The starting design was a nanobody set against a UPF0033 domain-containing protein from Alphaproteobacteria.

Target: MTARHRHFLDATGLVCPLPVLRARKVLQHMPEGAMLCITVTDDKAPRDFEDFCRDGGHKLESVTPVMDGIEIVILCGPKPPEEKEIAR

Starting nanobody: QVQLVESGGGLVQAGGSLRLACIASGRTSSIRIVAWFRQAPGKEREFVAAITLRGGNTYYGESVKGRFTISRDNAKNTVYLQMNRLKPEDTAVYFCAAKAGTGIISESGDGADFWGQGTQVTVSS

Backbone model:
């Protein structure tokens, strides 16, 4: 089990896709095994985060209603292998 | 510009209680997260508690969970730390920190935009 250093992010008031974009940026710089604790108010955000975590290799630990929003907790997954230039 | 001022520190006997306040002034409407940290001499800064100001969601360091309670009064631009069942190990300078906008604060304090100057808490045996 890696370190569970928590990072706190308040994304309330943001509408999709902004909460996921903010989380993506933060997670890129977090170590594997750290936790991102996000508060959102957009009720579509939990679905967006399910898709984001599945596609990005992160684990969606919980989605919990809170007083003025929704708390989403993400366990930061393995970093992608270092890659050479990707042809497209 | 935001300024943070801590108050409520002091000397208390073990088992006692104190209530700290983190009072914000200036452009306070941008603050989204407030966190408390503490540092004893010769030790690293330790995360104590955090609160999201809009959602009211709270987080605690393991060493204080169940004994400390963080709360907010947004109308007064104040965040409180109620410290119960204090132990000598809680002796430290306590700092509040704040994050404006949609960025993060981590448990190490990375990301914080504003810091208070600290208030001393001393717990005697």
């Amino acid at each position: 089990m890696t370190a569970r250093h928590r990072h706190f992010l308040d994304a309330t008031g943001l509408v999709c896709p902004l909460p996921v974009l903010r989380a993506r940026k933060v997670l890129q710089h977090m170590p594997e095994g750290a936790m991102l604790c996000i508060t959102v108010t957009d009720d579509k955000a939990p679905r967006d985060f399910e898709d984001f975590c599945r596609d990005g290799g992160h684990k969606l630990e919980s989605v919990t209603p809170v007083m003025d929003g929704i708390e989403i907790v993400i366990l930061c997954g393995p970093k992608p292998p270092e890659e050479k230039e990707i042809a497209r | 510009q935001v300024q943070l001022v801590e108050s409520g520190g002091g000397l208390v006997q073990a088992g006692g209680s104190l209530r700290l306040a983190c009072i914000a002034s200036g452009r306070t409407s941008s603050i989204r997260i407030v966190a408390w940290f503490r540092q004893a001499p010769g030790k690293e800064r330790e995360f104590v508690a955090a609160i999201t100001l809009r959602g009211g969601n709270t987080y605690y360091g393991e060493s204080v969970k169940g004994r400390f309670t963080i709360s907010r009064d947004n109308a007064k631009n104040t965040v409180y730390l109620q410290m119960n069942r204090l132990k000598p190990e809680d002796t430290a300078v306590y700092f509040c920190a704040a994050k404006a906008g949609t960025g993060i604060i981590s448990e190490s304090g990375d990301g914080a935009d504003f810091w208070g100057q600290g208030t001393q808490v001393t717990v005697s045996s």

Numbering runs sequentially along each chain, without an antibody scheme. The nanobody's CDR3 lay along the target strand running from His5 to Asp10, pairing backbone to backbone with Arg6 and Phe8 and reaching the helical residues Arg22 and Val26. CDR1 met target Asp10 and Thr12, while CDR2 covered the neighboring strands around target Cys37, Val66 and Glu71. All structures and binding changes described here are a computational model's predictions, not observations.

## Round 1: position 103

Methionine in place of Gly103 left the predicted hold on the target far looser. This CDR3 glycine had only grazed target Phe8, Leu9 and Asp10. Methionine gained a backbone hydrogen bond with Asp10, but binder Arg32 lost its bond to that residue's backbone, and binder Ile104 left target Leu9. The loop may need glycine's compactness or flexibility here. The starting design remained the working design.

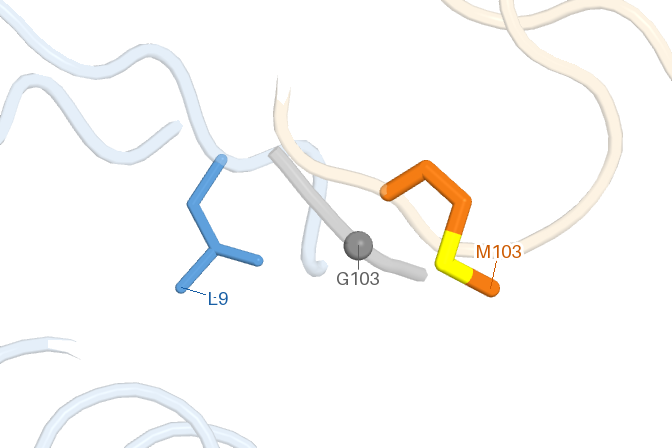
Methionine in place of Gly103 near target Leu9, with the old side chain gray, the new one orange and target residues blue. In every panel, a dashed line is a polar contact in that particular model; some don't hold up in repeat predictions, and the text doesn't count them.

## Round 2: positions 33 and 107

Next came tyrosine in place of Ile33 and leucine in place of Glu107, which badly hurt predicted binding and were dropped. The complex could not be modelled reliably. Ile33 in CDR1 had rested against target Phe8, Leu9 and Asp10, where a ring might not fit. Glu107 in CDR3 had formed a salt bridge with target Arg6, which leucine cannot do. Either swap could have been responsible.

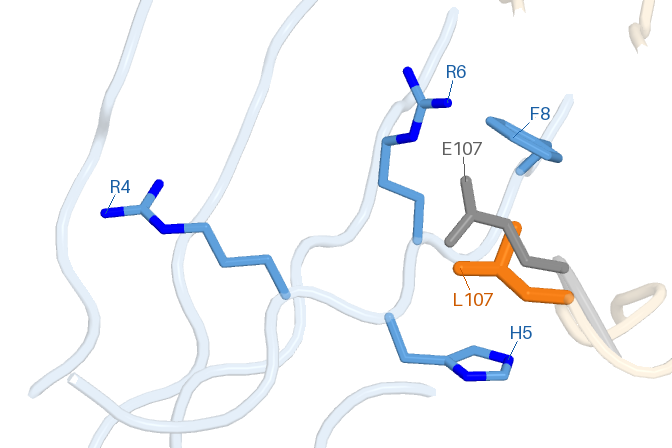
Leucine in place of Glu107, laid onto the earlier pose, beside target His5, Arg6 and Phe8.

## Round 3: positions 32 and 52

With tyrosine in place of Arg32 and tryptophan in place of Thr52, predicted affinity fell steeply. No dependable pose emerged, and neither swap was kept. Arg32 in CDR1 had supplied a salt bridge to target Asp10 and hydrogen bonds to Thr12, whereas Thr52 in CDR2 had only brushed target Asp10 and Thr39. Lost charge pairing and tryptophan's bulk were both plausible causes.

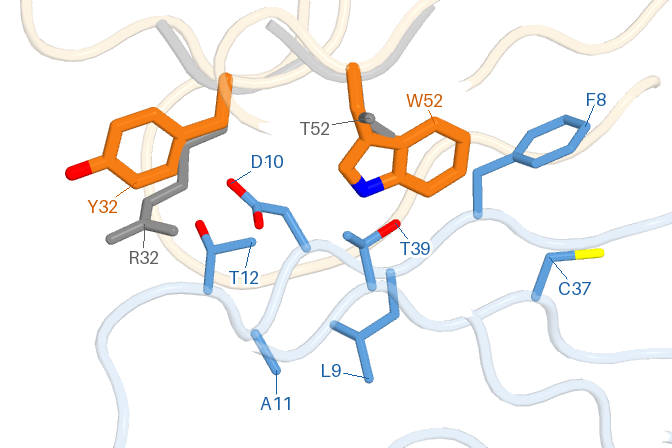
Tryptophan in place of Thr52 and tyrosine in place of Arg32, near target Asp10, Thr12 and Thr39.

## Round 4: position 57

The swap here was leucine in place of Asn57, and predicted binding improved. The CDR2 asparagine had touched target Val66 and hydrogen-bonded to Glu71. Leucine gave up that bond and lay against both residues, while binder Arg54 gained a hydrogen bond to target Thr12. Nonpolar contact with the valine and the glutamate's carbon chain apparently outweighed an exposed polar bond. Leu57 joined the working design.

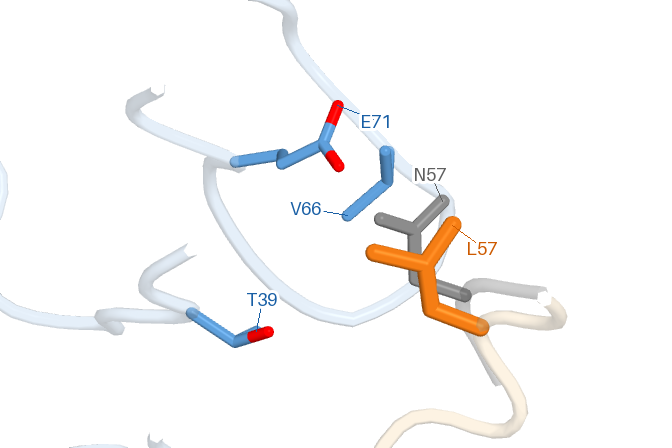
Leucine in place of Asn57, beside target Thr39, Val66 and Glu71.

## Round 5: positions 55 and 108

For isoleucine in place of Gly55 and aspartate in place of Ser108, the computed verdict was stronger binding. Glycine in CDR2 had scarcely reached target Asp68, while isoleucine spanned Thr12, Thr39 and Asp68. In CDR3, serine had held no steady contact and aspartate only skimmed target His5. The added CDR2 surface seemed the likelier cause, though the swaps were not separated. Both were carried forward.

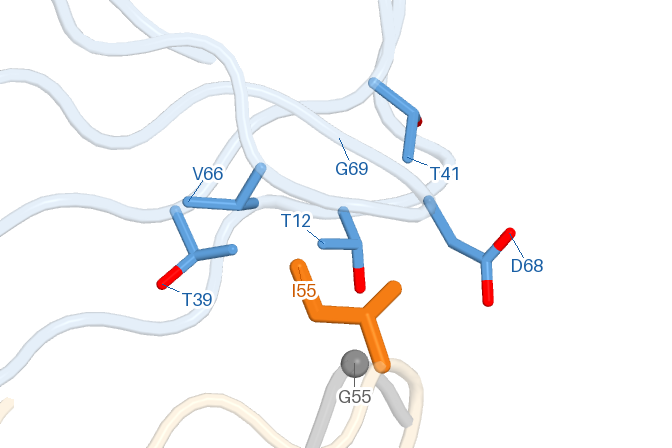
Isoleucine in place of Gly55, among target Thr12, Thr39 and Asp68.

## Round 6: positions 104 and 106

With valine in place of Ile104 and arginine in place of Ser106, the binder was predicted to underperform the working design. At the first CDR3 site, valine kept target Phe8 and Val26 but traded Leu9 for His7. Arginine lay against His7 as serine had, adding bulk and charge without a new partner. Binder Ala50 also lost target Phe8. The pair was set aside.

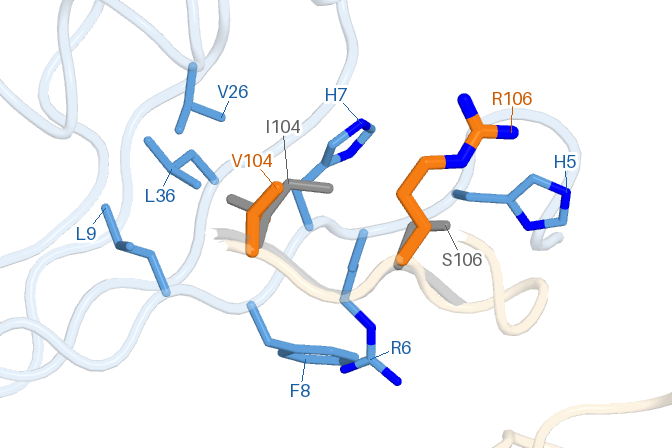
Valine in place of Ile104 and arginine in place of Ser106, near target His7, Phe8, Leu9 and Val26.

## Round 7: positions 107 and 108

Lysine in place of Glu107 and threonine in place of Asp108 greatly loosened the predicted hold and were discarded. The binder could not be placed with confidence. Asp108 had hardly engaged the target, but lysine put a positive charge where glutamate had paired with target Arg6. Together with round 2, this suggested that the salt bridge mattered, although Glu107 was never changed alone.

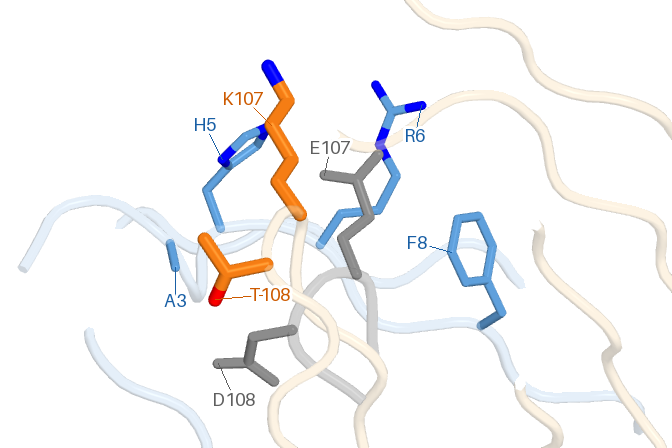
Lysine in place of Glu107 and threonine in place of Asp108, near target His5, Arg6 and Phe8.

## Round 8: position 106

Then came aspartate in place of Ser106, which made little difference to predicted binding. Like serine, it sat against target His7, and its charge found no salt bridge. Binder Arg54 gained a hydrogen bond to the backbone of target Thr12, without evident benefit. A small polar residue seemed sufficient here, and serine stayed.

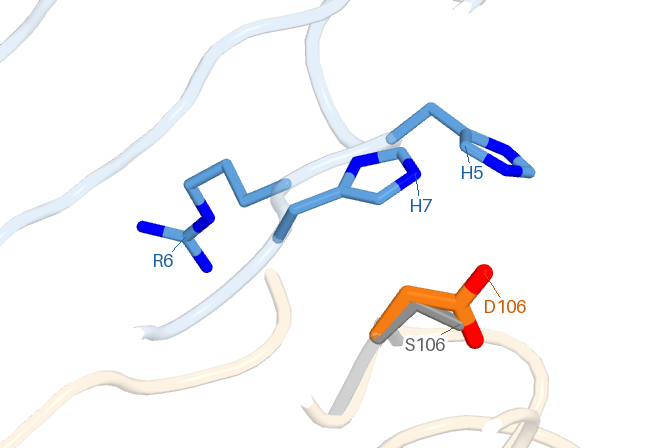
Aspartate in place of Ser106, beside target His5, Arg6 and His7.

## Round 9: position 104

Under phenylalanine in place of Ile104, predicted affinity held roughly steady. The ring kept target Val26 and reached His7, but gave up isoleucine's contacts with Phe8 and Leu9. This patch between strand and helix appeared to accept different hydrophobic shapes without rewarding extra size. Isoleucine was retained.

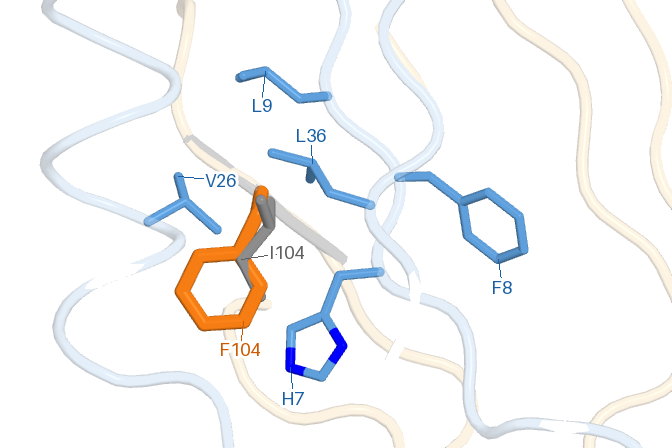
Phenylalanine in place of Ile104, among target His7, Phe8, Leu9 and Val26.

## Round 10: positions 105 and 106

The swaps were proline in place of Ile105 and tyrosine in place of Ser106, and predicted binding worsened sharply. Ile105 in CDR3 had both leaned on target Phe8 and hydrogen-bonded to its backbone. Proline, which has no amide hydrogen, lost the bond and most of the contact. Tyrosine simply stayed against target His7. Broken strand pairing was a likely cause, though tyrosine's bulk may have contributed. Neither was kept.

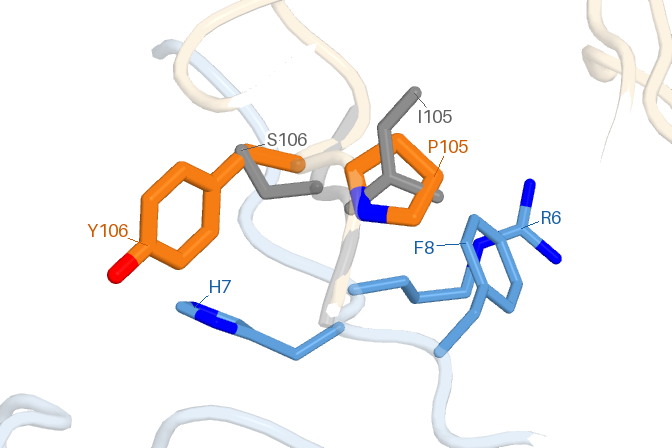
Proline in place of Ile105 and tyrosine in place of Ser106, along target Arg6, His7 and Phe8.

## Round 11: position 55

For asparagine in place of Ile55, the computed verdict was little change in binding. Asparagine kept target Asp68, let go of Thr12 and Thr39, and hydrogen-bonded to the backbone of Met67. The polar bond may have offset the lost packing, so this site did not seem to require a hydrophobic residue. The working design kept isoleucine.

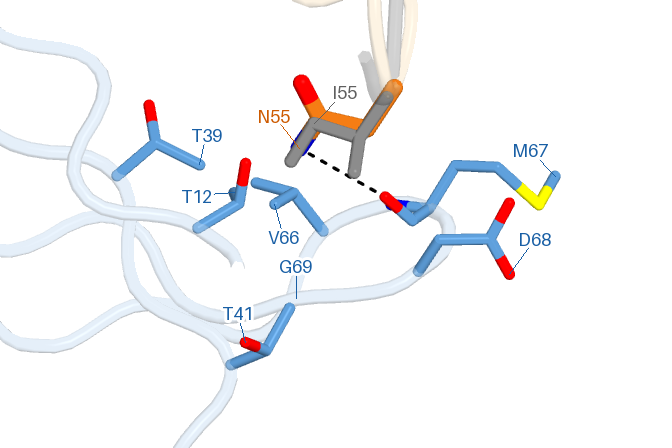
Asparagine in place of Ile55, near target Thr12, Thr39, Met67 and Asp68.

## Round 12: positions 57 and 103

Carrying aspartate in place of Leu57 and asparagine in place of Gly103, the binder was predicted to fall far behind the working design. Aspartate hydrogen-bonded to target Thr39 and touched Val66, but brought a negative charge close to Glu71, where leucine had rested. Asparagine, like glycine, only grazed target Phe8 and Leu9, while binder Ile105 lost its packing against Phe8. Repulsion and the missing glycine could both have hurt, and the pair was dropped.

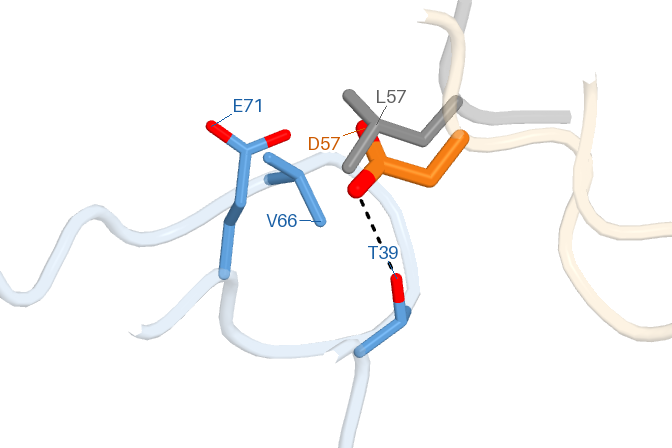
Aspartate in place of Leu57, beside target Thr39, Val66 and Glu71.

## Round 13: positions 50 and 57

Leucine in place of Ala50 and glycine in place of Leu57 left the predicted hold looser. In CDR2, the new leucine met only target Phe8, as alanine had, while glycine nearly abandoned target Glu71. Binder Arg32 also lost hydrogen bonds to target Asp10 and Thr12. Removing useful surface at one site and crowding the other could each explain the decline. Neither swap was retained.

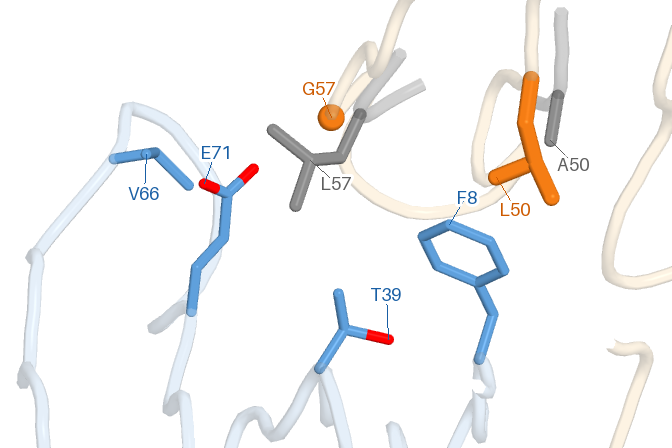
Leucine in place of Ala50 and glycine in place of Leu57, near target Phe8, Val66 and Glu71.

## Round 14: positions 57 and 59

Next were isoleucine in place of Leu57 and glycine in place of Tyr59, which severely hurt predicted binding and were rejected. Isoleucine kept target Glu71 and added Thr39 and Val66. The CDR2 tyrosine, however, had covered target Arg6, Phe8, Cys37 and Glu71 and hydrogen-bonded to that glutamate. Glycine left only faint contact with Arg6 and Phe8, making the missing ring the more probable cause.

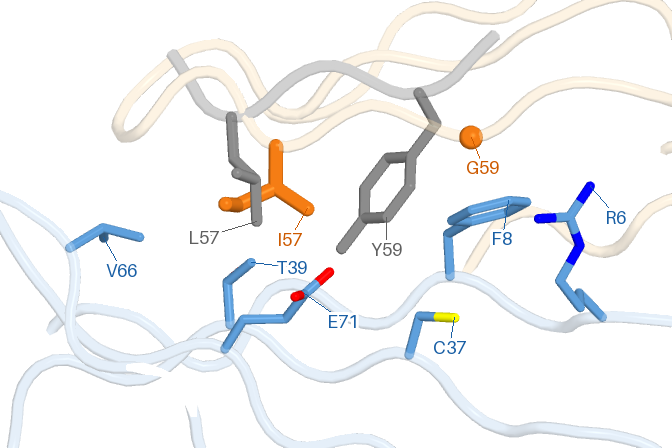
Isoleucine in place of Leu57 and glycine in place of Tyr59, over target Arg6, Phe8, Cys37 and Glu71.

## Round 15: positions 52 and 101

With isoleucine in place of Thr52 and leucine in place of Gly101, predicted affinity stayed about level. Isoleucine firmed up threonine's slight contacts with target Asp10 and Thr39. In CDR3, glycine had brushed Asp10, and leucine found no steady partner. Binder Arg32 lost hydrogen bonds to target Asp10 and Thr12, so gains and losses may have cancelled. The working design was unchanged.

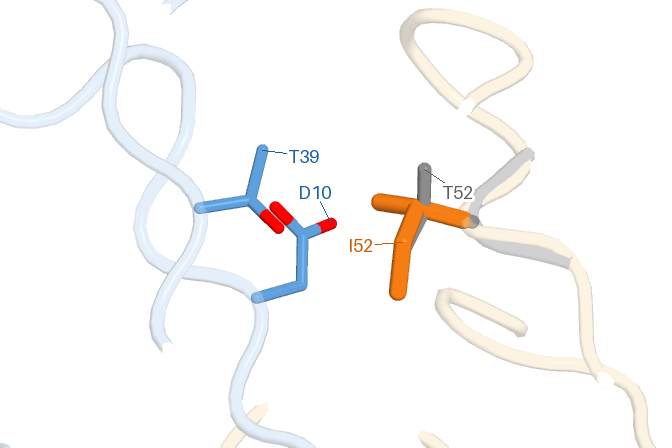
Isoleucine in place of Thr52, beside target Asp10 and Thr39.

## Round 16: positions 32 and 59

This round brought tyrosine in place of Arg32 and histidine in place of Tyr59, and predicted binding became much weaker. The new tyrosine touched target Asp10 but lacked arginine's salt bridge and hydrogen bonds. Histidine preserved contact with target Phe8 and the hydrogen bond to Glu71, yet missed Arg6 and Cys37. Both swaps thinned the interface, so neither could be singled out, and both were dropped.

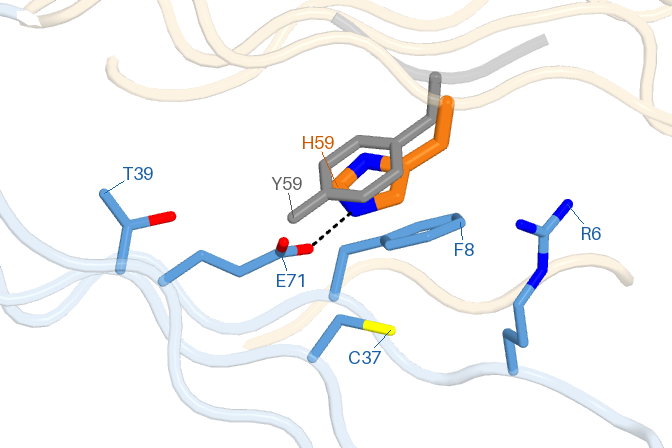
Histidine in place of Tyr59, near target Arg6, Phe8, Cys37 and Glu71.

## Round 17: positions 52 and 55

For phenylalanine in place of Thr52 and leucine in place of Ile55, the computed verdict was improved binding. Where threonine had hardly reached the target, the ring lay against Phe8, Leu9, Asp10 and Thr39. Leucine kept isoleucine's partners and added target Gly69. Binder Arg32 lost its hydrogen bonds to the target backbone, but fuller packing apparently more than compensated. Both swaps entered the working design, sharing the credit.

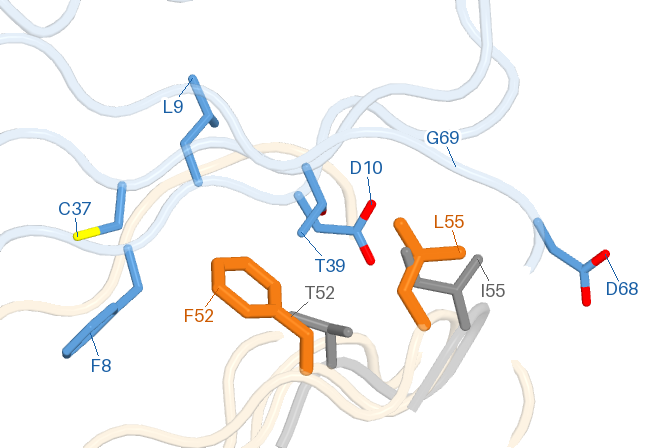
Phenylalanine in place of Thr52 and leucine in place of Ile55, against target Phe8, Asp10, Thr39, Asp68 and Gly69.

## Round 18: positions 104 and 108

With valine in place of Ile104 and serine in place of Asp108, the binder was predicted to track the working design closely. Valine again traded target Leu9 for His7, and neither residue at binder position 108 engaged the target steadily. This tolerance pointed toward Arg106 as the likelier liability in round 6, albeit in a different background. The swaps were not adopted.

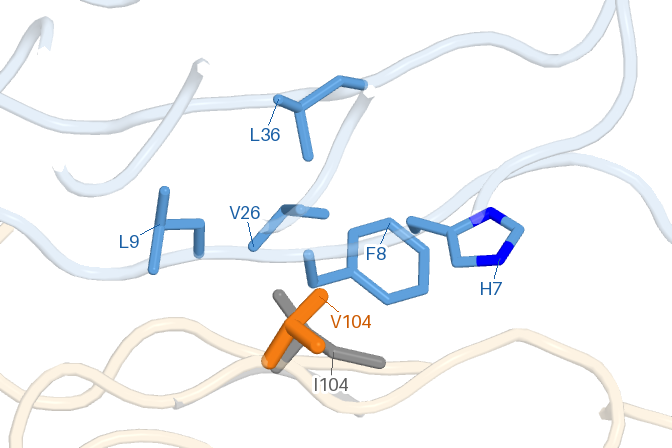
Valine in place of Ile104, among target His7, Phe8, Leu9 and Val26.

## Round 19: positions 106 and 108

Leucine in place of Ser106 and serine in place of Asp108 loosened the predicted hold and were not kept. Leucine touched target His7 as serine had, and position 108 remained out of steady contact. Binder Ile105 lost its packing against target Phe8, though Gly103 gained a backbone bond with Asp10. The contacts gave no clear explanation, but since Ser108 had just been tolerated, leucine was the stronger suspect.

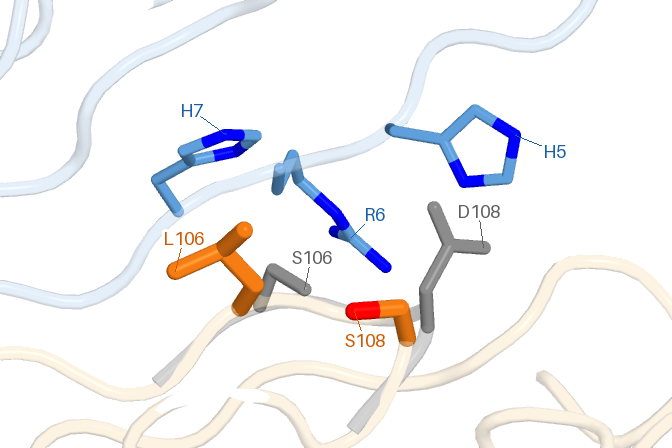
Leucine in place of Ser106 and serine in place of Asp108, near target His5, Arg6 and His7.

## The final design and the target's preferences

The best design came from round 17, differing from the start by Phe52, Leu55, Leu57 and Asp108. It was predicted to bind far better than the starting nanobody, with a confidently modelled interface.

Final nanobody: QVQLVESGGGLVQAGGSLRLACIASGRTSSIRIVAWFRQAPGKEREFVAAIFLRLGLTYYGESVKGRFTISRDNAKNTVYLQMNRLKPEDTAVYFCAAKAGTGIISEDGDGADFWGQGTQVTVSS

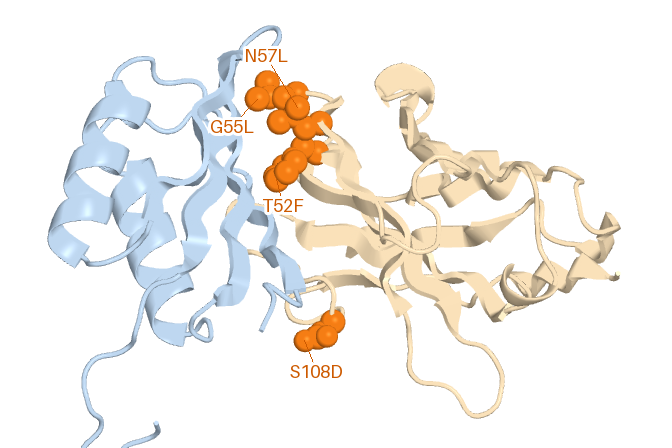
The whole final complex, with the target pale blue, the binder pale orange and side chains that differ from the start as orange spheres.

The predictions favored a binder that paired its CDR3 backbone with target Arg6 and Phe8 and surrounded the Phe8 ring with Ile33, Phe47, Ala50, Phe52, Tyr59, Ile104 and Ile105. Complementary charges flanked this core, with binder Arg32 meeting target Asp10 and binder Glu107 meeting target Arg6. Variants lacking either, or lacking Tyr59 with its broad ring and bond to target Glu71, fared far worse, though always with a second swap present.

The predicted gains centered on fuller packing by CDR2 around target Thr39: phenylalanine at binder position 52, leucine at 57, and a medium-sized side chain at 55, where asparagine matched isoleucine. Binder position 104 accepted several hydrophobic shapes, and 108 seemed to matter little.

The predictions favored keeping glycine at binder position 103 and a small polar residue at 106. Mostly on the evidence of paired swaps, they argued against extra bulk at 33 or 50, proline at 105 in the paired strand, and like charges facing target Arg6 or Glu71.